# Nanobody variants against an RTX toxin-activating acyltransferase

The target is an RTX toxin-activating lysine-acyltransferase from Pseudomonadota, an enzyme that attaches fatty acyl chains to toxin lysines. The sequence shown may cover only one domain.

Target sequence: MKIENIDIISPELFPQETFNETEAFGALVWLWAVSPIYQHAGVQEAAVNILPVLKNGQFALFSSNGHPVAYCTWAYFDEETEWQYLQSNDVLRHSENWCSGNRMWLINWFAPFGDSRMMKRILVHLFPKREIRWLYHRGSEKGKRIMRFPALSKQ

Starting nanobody (VHH): QVQLQESGGGLVQAGGSLRLSCAASGRTSDIRGMGWYRQAPGKERELVATIGRRGRTSYADSVRGRFTIARDNAKNTVYLQMNSLNPEDTAVYYCNALSFSDTSSDVTDYWGQGTQVTVSS

A model of the two together, with the target as the first chain:
Amino acid sequence: MKIENIDIISPELFPQETFNETEAFGALVWLWAVSPIYQHAGVQEAAVNILPVLKNGQFALFSSNGHPVAYCTWAYFDEETEWQYLQSNDVLRHSENWCSGNRMWLINWFAPFGDSRMMKRILVHLFPKREIRWLYHRGSEKGKRIMRFPALSKQ
Amino acid sequence: QVQLQESGGGLVQAGGSLRLSCAASGRTSDIRGMGWYRQAPGKERELVATIGRRGRTSYADSVRGRFTIARDNAKNTVYLQMNSLNPEDTAVYYCNALSFSDTSSDVTDYWGQGTQVTVSS
Repeated sequence: MKIENIDIISPELFPQETFNETEAFGALVWLWAVSPIYQHAGVQEAAVNILPVLKNGQFALFSSNGHPVAYCTWAYFDEETEWQYLQSNDVLRHSENWCSGNRMWLINWFAPFGDSRMMKRILVHLFPKREIRWLYHRGSEKGKRIMRFPALSKQ
Repeated sequence: QVQLQESGGGLVQAGGSLRLSCAASGRTSDIRGMGWYRQAPGKERELVATIGRRGRTSYADSVRGRFTIARDNAKNTVYLQMNSLNPEDTAVYYCNALSFSDTSSDVTDYWGQGTQVTVSS
């Protein structure tokens, strides 16, 4: 699919389109390698995070002019899995936990070239009636925060 | 606004058993789950066992089959039954409760003061 001159691979969002799983794996690993947070991760760590989403299709790979520029992944949690995720990422090592319920969570967000605004605009367009949650770790602030779209008002 | 009261730690011989208790009080309605962590000297704090408010349990691989977490909803209390203890289980055990609601962005961890478990050989 092409949106705003960006090529998007997402098996969940575009189930009629085929993709090459090995090429997608390579593109995602490459985006890990150029990301400041993850560039020192081992191959096994990248594989355990990437392979489940290639199989469940709960990802969007963004490419500009034939080059990978960004990707994101999401899960659908039930209440128990949501709580377990807030304690540890280890819950996602079990593939069934990526789709345990109906609460949509952004899990990975890789935008090493500064494309986050483009990614957000396209995802909001592709999920127009969805509450989307993600975890934000504050540096100098206490605790974790659950970020939401649409935002909680007056909170 | 959640207080956690731990009890049940102590000294036990290898192969023995202990039961830890953690009672939650205060504003407990947003507690989504509770659990136990432990920290041995010179090591990082590690997750031991958890139980969600709907009863789903999880265990670290090192304690699976030996430890059982259970919950008494009427008392807002969780228990950790520890069987077949070995010296490697020696640590300070901390109760944890995680609280959040669908109407707030804040996620709050509450911690007990810790209880020492010592397993002699």

The site has two parts. One centres on a target helix carrying acidic E79, E80 and E82 alongside hydrophobic W83 and L86. The other comprises strands and loops where I146 lies among basic R103, R133, K144, R145 and R148. The binder's CDR2 meets the helix, CDR1 touches target W83, and CDR3 spans both parts. Numbering is sequential along each chain and follows no antibody scheme.

All structures and binding effects described here are computed predictions, not experimental measurements.

## 1. T50N + F100H

In the starting binder, CDR2 residue T50 rests against target W83, and CDR3 residue F100 against target E82, L86 and I146. The variant is predicted to bind better and becomes the best design so far.

N50 stays against W83. H100 keeps the I146 contact and forms a hydrogen bond to target R148, while binder S101 loses its backbone bond to that arginine. Binder G55 gains a backbone hydrogen bond to target E80. Histidine may suit this spot by offering both a ring and a polar group, but neither change can be credited alone.

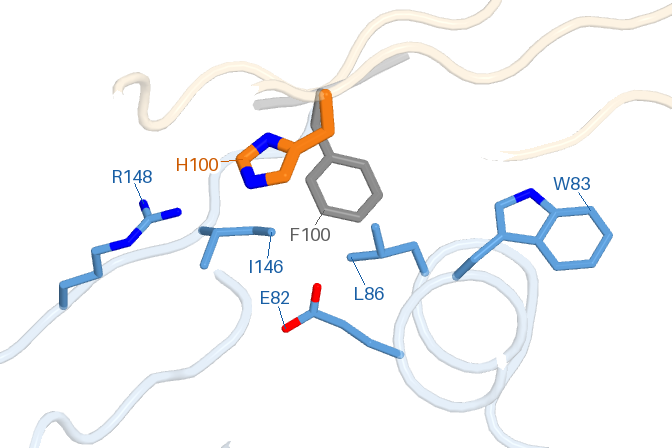
F100H with target E82, W83, L86, I146 and R148, showing the old side chain in gray, the new one in orange and target residues in blue. These views use one predicted model apiece and draw its polar contacts as dashes; the text follows the consensus of the predictions, so the two can differ.

## 2. S101E

Binder S101, in CDR3, now only grazes target R148. Replacing it with glutamate is expected to hurt, and the change is dropped.

E101 finds no stable partner, and the bond from binder G55 to target E80 disappears. Nearby positive charge is apparently not enough to make an acid useful here.

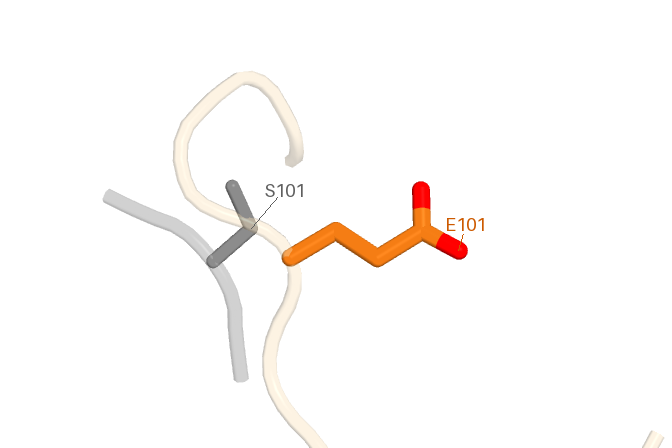
S101E, with no target residue close enough to be drawn.

## 3. S58D

Binder S58, in CDR2, lightly touches target Q84. The aspartate variant comes out behind in the prediction and is not kept.

D58 remains marginal to Q84. Binder R32 gains a salt bridge to target E79, but G55 loses its bond to target E80. Added negative charge may be unwelcome near the acidic helix.

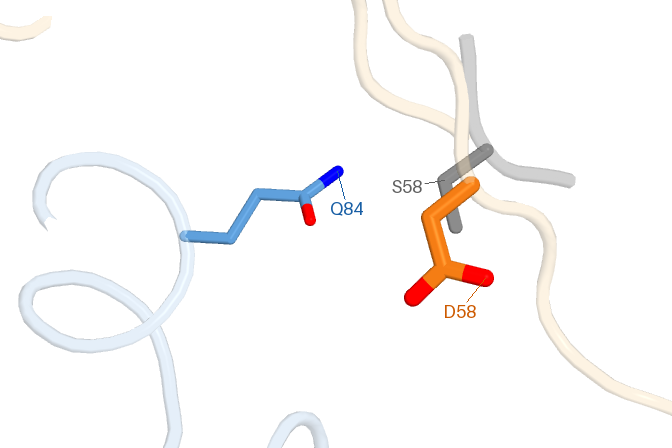
S58D with target Q84.

## 4. R53Y + S101T

CDR2 residue R53 forms a salt bridge with target E79, while CDR3 residue S101 grazes target R148. This variant is a far poorer predicted binder than the best design so far.

Y53 only brushes target E79 and E80, and T101 stays peripheral. Binder H100 loses its bond to target R148, although binder N96 gains one to target Q87. Removing the charge pair is a plausible cost, but its effect cannot be separated from that of S101T.

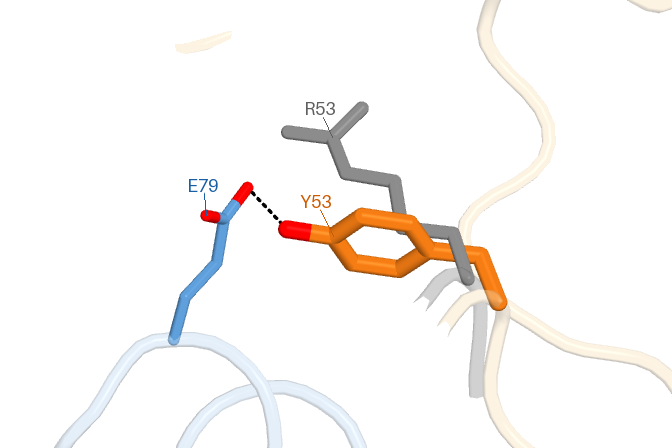
R53Y with target E79.

## 5. N50T + S104G

Binder N50, against target W83, returns to threonine, and CDR3 residue S104, which has a backbone hydrogen bond to target R148, becomes glycine. The pair is predicted to bind much worse and is discarded.

Both local contacts survive. Elsewhere, binder G55 and R56 lose backbone bonds to target E80, and binder D102 loses its salt bridge to target R133. Glycine may loosen CDR3, or threonine may shift CDR2.

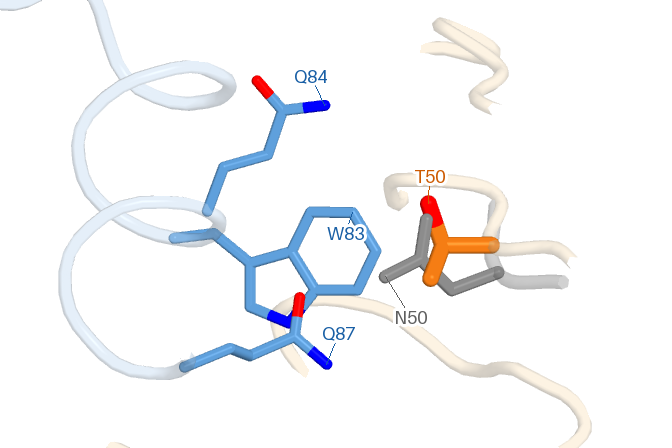
N50T with target W83, Q84 and Q87.

## 6. G52I + D102S

CDR2 residue G52 lies just within reach of target E80 and W83. CDR3 residue D102 forms salt bridges with target R103 and R133, despite sitting near acidic E82. The variant falls far behind in the prediction and is set aside.

The binder cannot be placed reliably, so its new contacts are unknown. Isoleucine could crowd the helix, and serine removes the charge that pairs with the arginines. Either could account for the result.

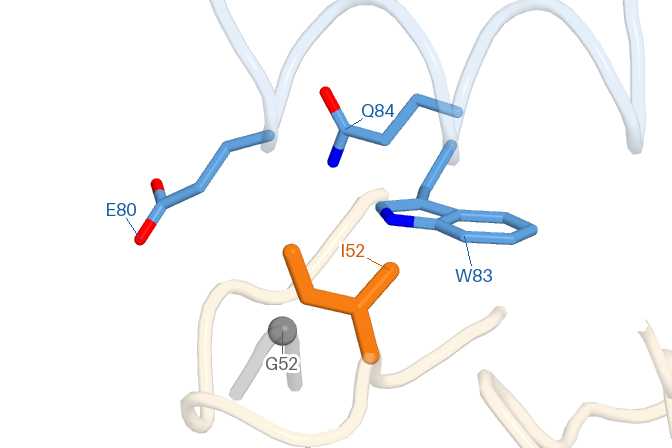
G52I with target E80, W83 and Q84.

## 7. H100Y + S105L

In CDR3, H100 contacts target I146 and hydrogen bonds to R148, while S105 bonds to the I146 backbone through both its main chain and its side chain. Predicted binding is about the same, so the best design so far stands.

Y100 hydrogen bonds to target E82 and lies against E82, L86 and I146. L105 keeps the main-chain pairing and nestles against target I146, R148 and L152. However, binder V107 loses its contact with target L86 and its backbone pairing with K144. The added packing may simply offset the lost interactions.

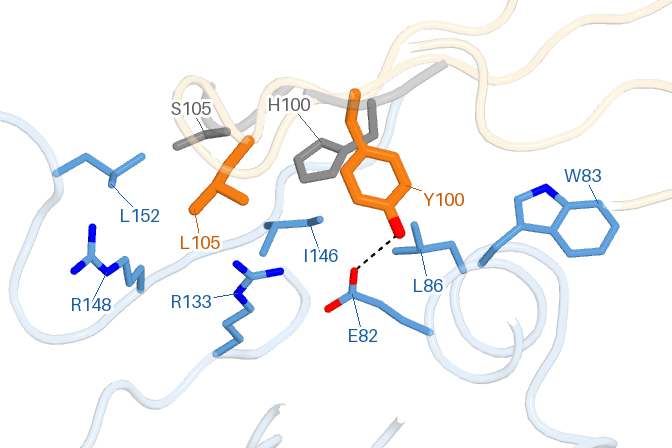
H100Y + S105L with target E82, W83, L86, R133, I146, R148 and L152.

## 8. S101G + D106E

Both positions are in CDR3, where S101 skims target R148 and D106 forms a salt bridge with target R145. Together the changes are expected to hurt substantially, and neither is retained.

G101 has no lasting contact, and E106 only brushes target K144 and R145. The bonds from binder G55 and R56 to target E80 vanish, as does that from H100 to target R148. Preserving the charge does not preserve the salt bridge here, and losses in both loops suggest a shifted binder.

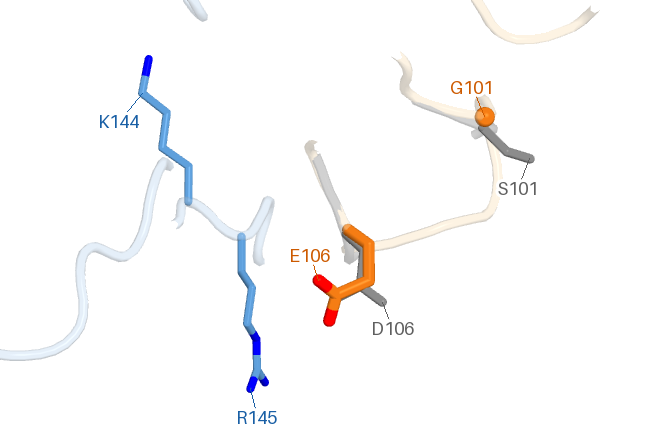
S101G + D106E with target K144 and R145.

## 9. R32F + D106W

In the best design so far, CDR1 residue R32 bonds to the backbone of target E79, pairs with E82 and rests on W83, close to the like charge of R103. Binder D106 pairs with target R145. The doubly aromatic variant is a much poorer predicted binder and is rejected.

No dependable arrangement of the complex emerges. Exchanging complementary charges for bulky rings is a likely cause, though each change's share is unknown.

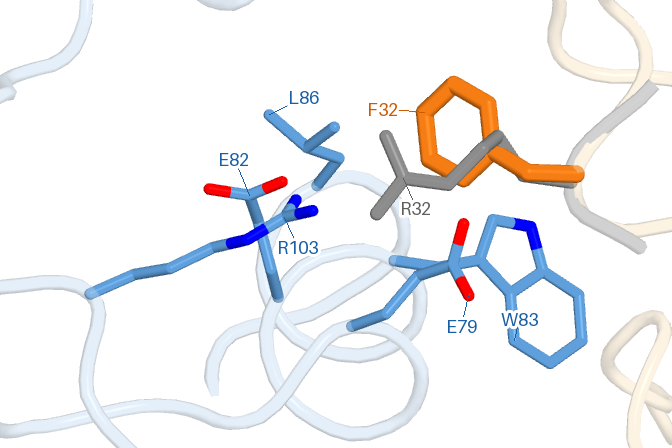
R32F with target E79, E82, W83, L86 and R103.

## 10. T103S

CDR3 residue T103 makes only glancing contact with target L152. The serine variant comes out ahead in the prediction and becomes the best design so far, adding T103S to T50N + F100H.

S103 touches L152 just as lightly. The contacts do not explain why removing a methyl group is favored.

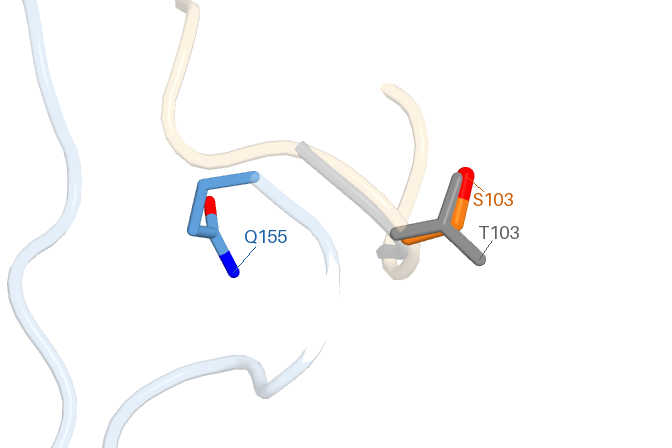
T103S with target Q155.

## 11. D106T

In the updated design, binder D106 only skirts target K144 and R145. With threonine here, the nanobody is predicted to bind worse, so aspartate stays.

T106 is similarly peripheral. Binder L98 gains contact with target Q87, but binder N50 loses a hydrogen bond to Q87, and S105 loses its side-chain bond to the target I146 backbone. Aspartate may offer a useful combination of charge and short reach beside this basic loop.

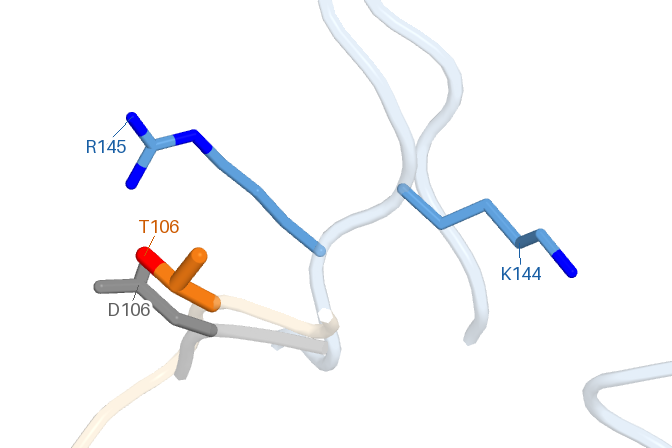
D106T with target K144 and R145.

## 12. R56H

CDR2 residue R56 lies along target E80 and Q84, has a backbone bond to E80, and hydrogen bonds to T81, Q84 and N97. Histidine is expected to hurt and is not adopted.

H56 still rests against E80 and Q84 but lacks those hydrogen bonds. Binder framework residue Y37 also loses its bond to target Q87. Histidine probably cannot match arginine's reach and hydrogen bond donors.

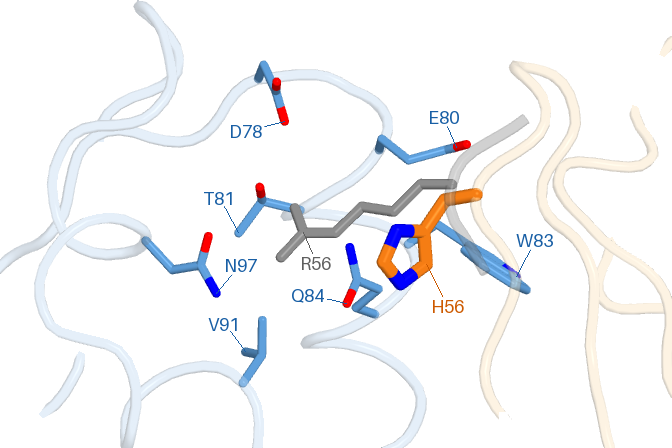
R56H with target D78, E80, T81, W83, Q84, V91 and N97.

## 13. R56F + D102N

Binder R56 engages target E80, T81, Q84 and N97, while binder D102 now forms salt bridges with target R103, R133 and R148. The prediction puts this variant far behind the best design so far.

Its placement is too uncertain to assign contacts. Phenylalanine lacks arginine's donors and asparagine lacks aspartate's charge, so the pair plausibly disrupts both parts of the site.

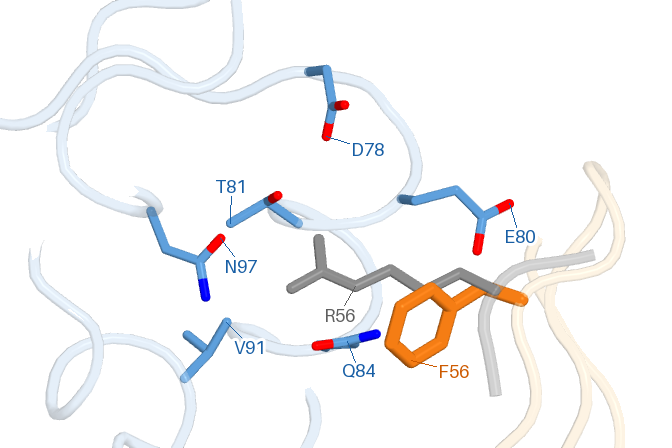
R56F with target D78, E80, T81, Q84, V91 and N97.

## 14. R56G

This change removes the binder side chain that lies along target E80 and Q84 and reaches T81 and N97. The variant is predicted to bind far worse, and arginine remains.

G56 keeps only the backbone bond to E80. Binder R54 loses its backbone bond and packing with target E80, and N50 loses its bond to target Q87. The larger penalty than with histidine suggests that packing at position 56 matters alongside hydrogen bonding, though glycine's flexibility may also contribute.

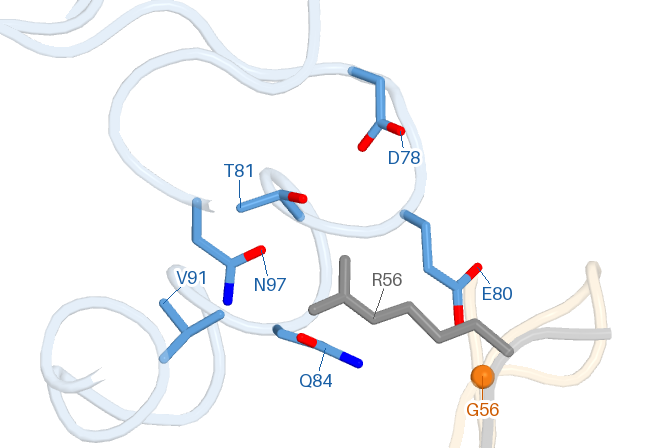
R56G with target D78, E80, T81, Q84, V91 and N97.

## 15. G52S + D106S

Binder G52 lightly contacts target E80 and W83, and binder D106 skirts target K144 and R145. The double serine variant is a far poorer predicted binder and is not carried forward.

S52 hydrogen bonds to E80 and presses on W83, while S106 only grazes K144. Binder L98 gains contact with target Q87. However, binder R54 and R56 lose their backbone bonds to E80, and N50 loses its bond to Q87. A side chain at position 52 may displace CDR2, although D106S could also be responsible.

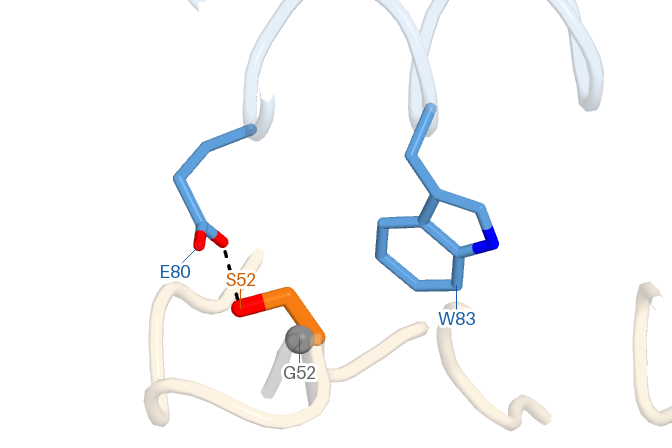
G52S with target E80 and W83.

## Final design and target preferences

The best design overall is variant 10, carrying T50N + F100H + T103S. It is predicted to bind better than the starting nanobody, with moderate confidence in the modelled interface.

Final sequence: QVQLQESGGGLVQAGGSLRLSCAASGRTSDIRGMGWYRQAPGKERELVANIGRRGRTSYADSVRGRFTIARDNAKNTVYLQMNSLNPEDTAVYYCNALSHSDSSSDVTDYWGQGTQVTVSS

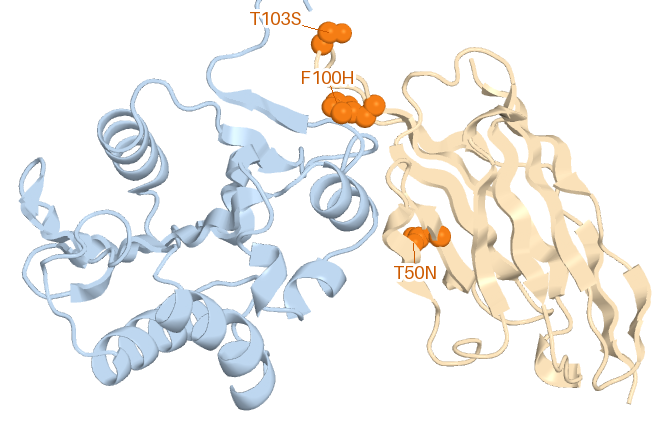
The final complex, with the target in pale blue, the binder in pale orange and side chains that differ from the start as orange spheres.

The predictions favor a binder that presents arginines to the acidic helix and aspartate to the basic patch. Binder R56 has the clearest support, as a long side chain that both packs and donates hydrogen bonds. Binder R53 and R54 pair with target E79, R32 covers target W83, and D102 pairs with target R103, R133 and R148. Of these, R32, R53 and D102 are changed only in combinations, and R54 is untested.

Hydrophobic binder residues L98 and V107 cover target W83, L86 and I146, while the S105 and V107 backbones pair with target I146 and K144. Polar N50 and aromatic H100 are favored together, although tyrosine at 100 is tolerated alongside S105L. Serine is preferred to threonine at 103, and aspartate to threonine at 106.

The predictions argue against adding acids at binder positions 58 or 101, shortening R56, or removing the complementary charges. More tentatively, they disfavor a side chain at 52 and new glycines in CDR3.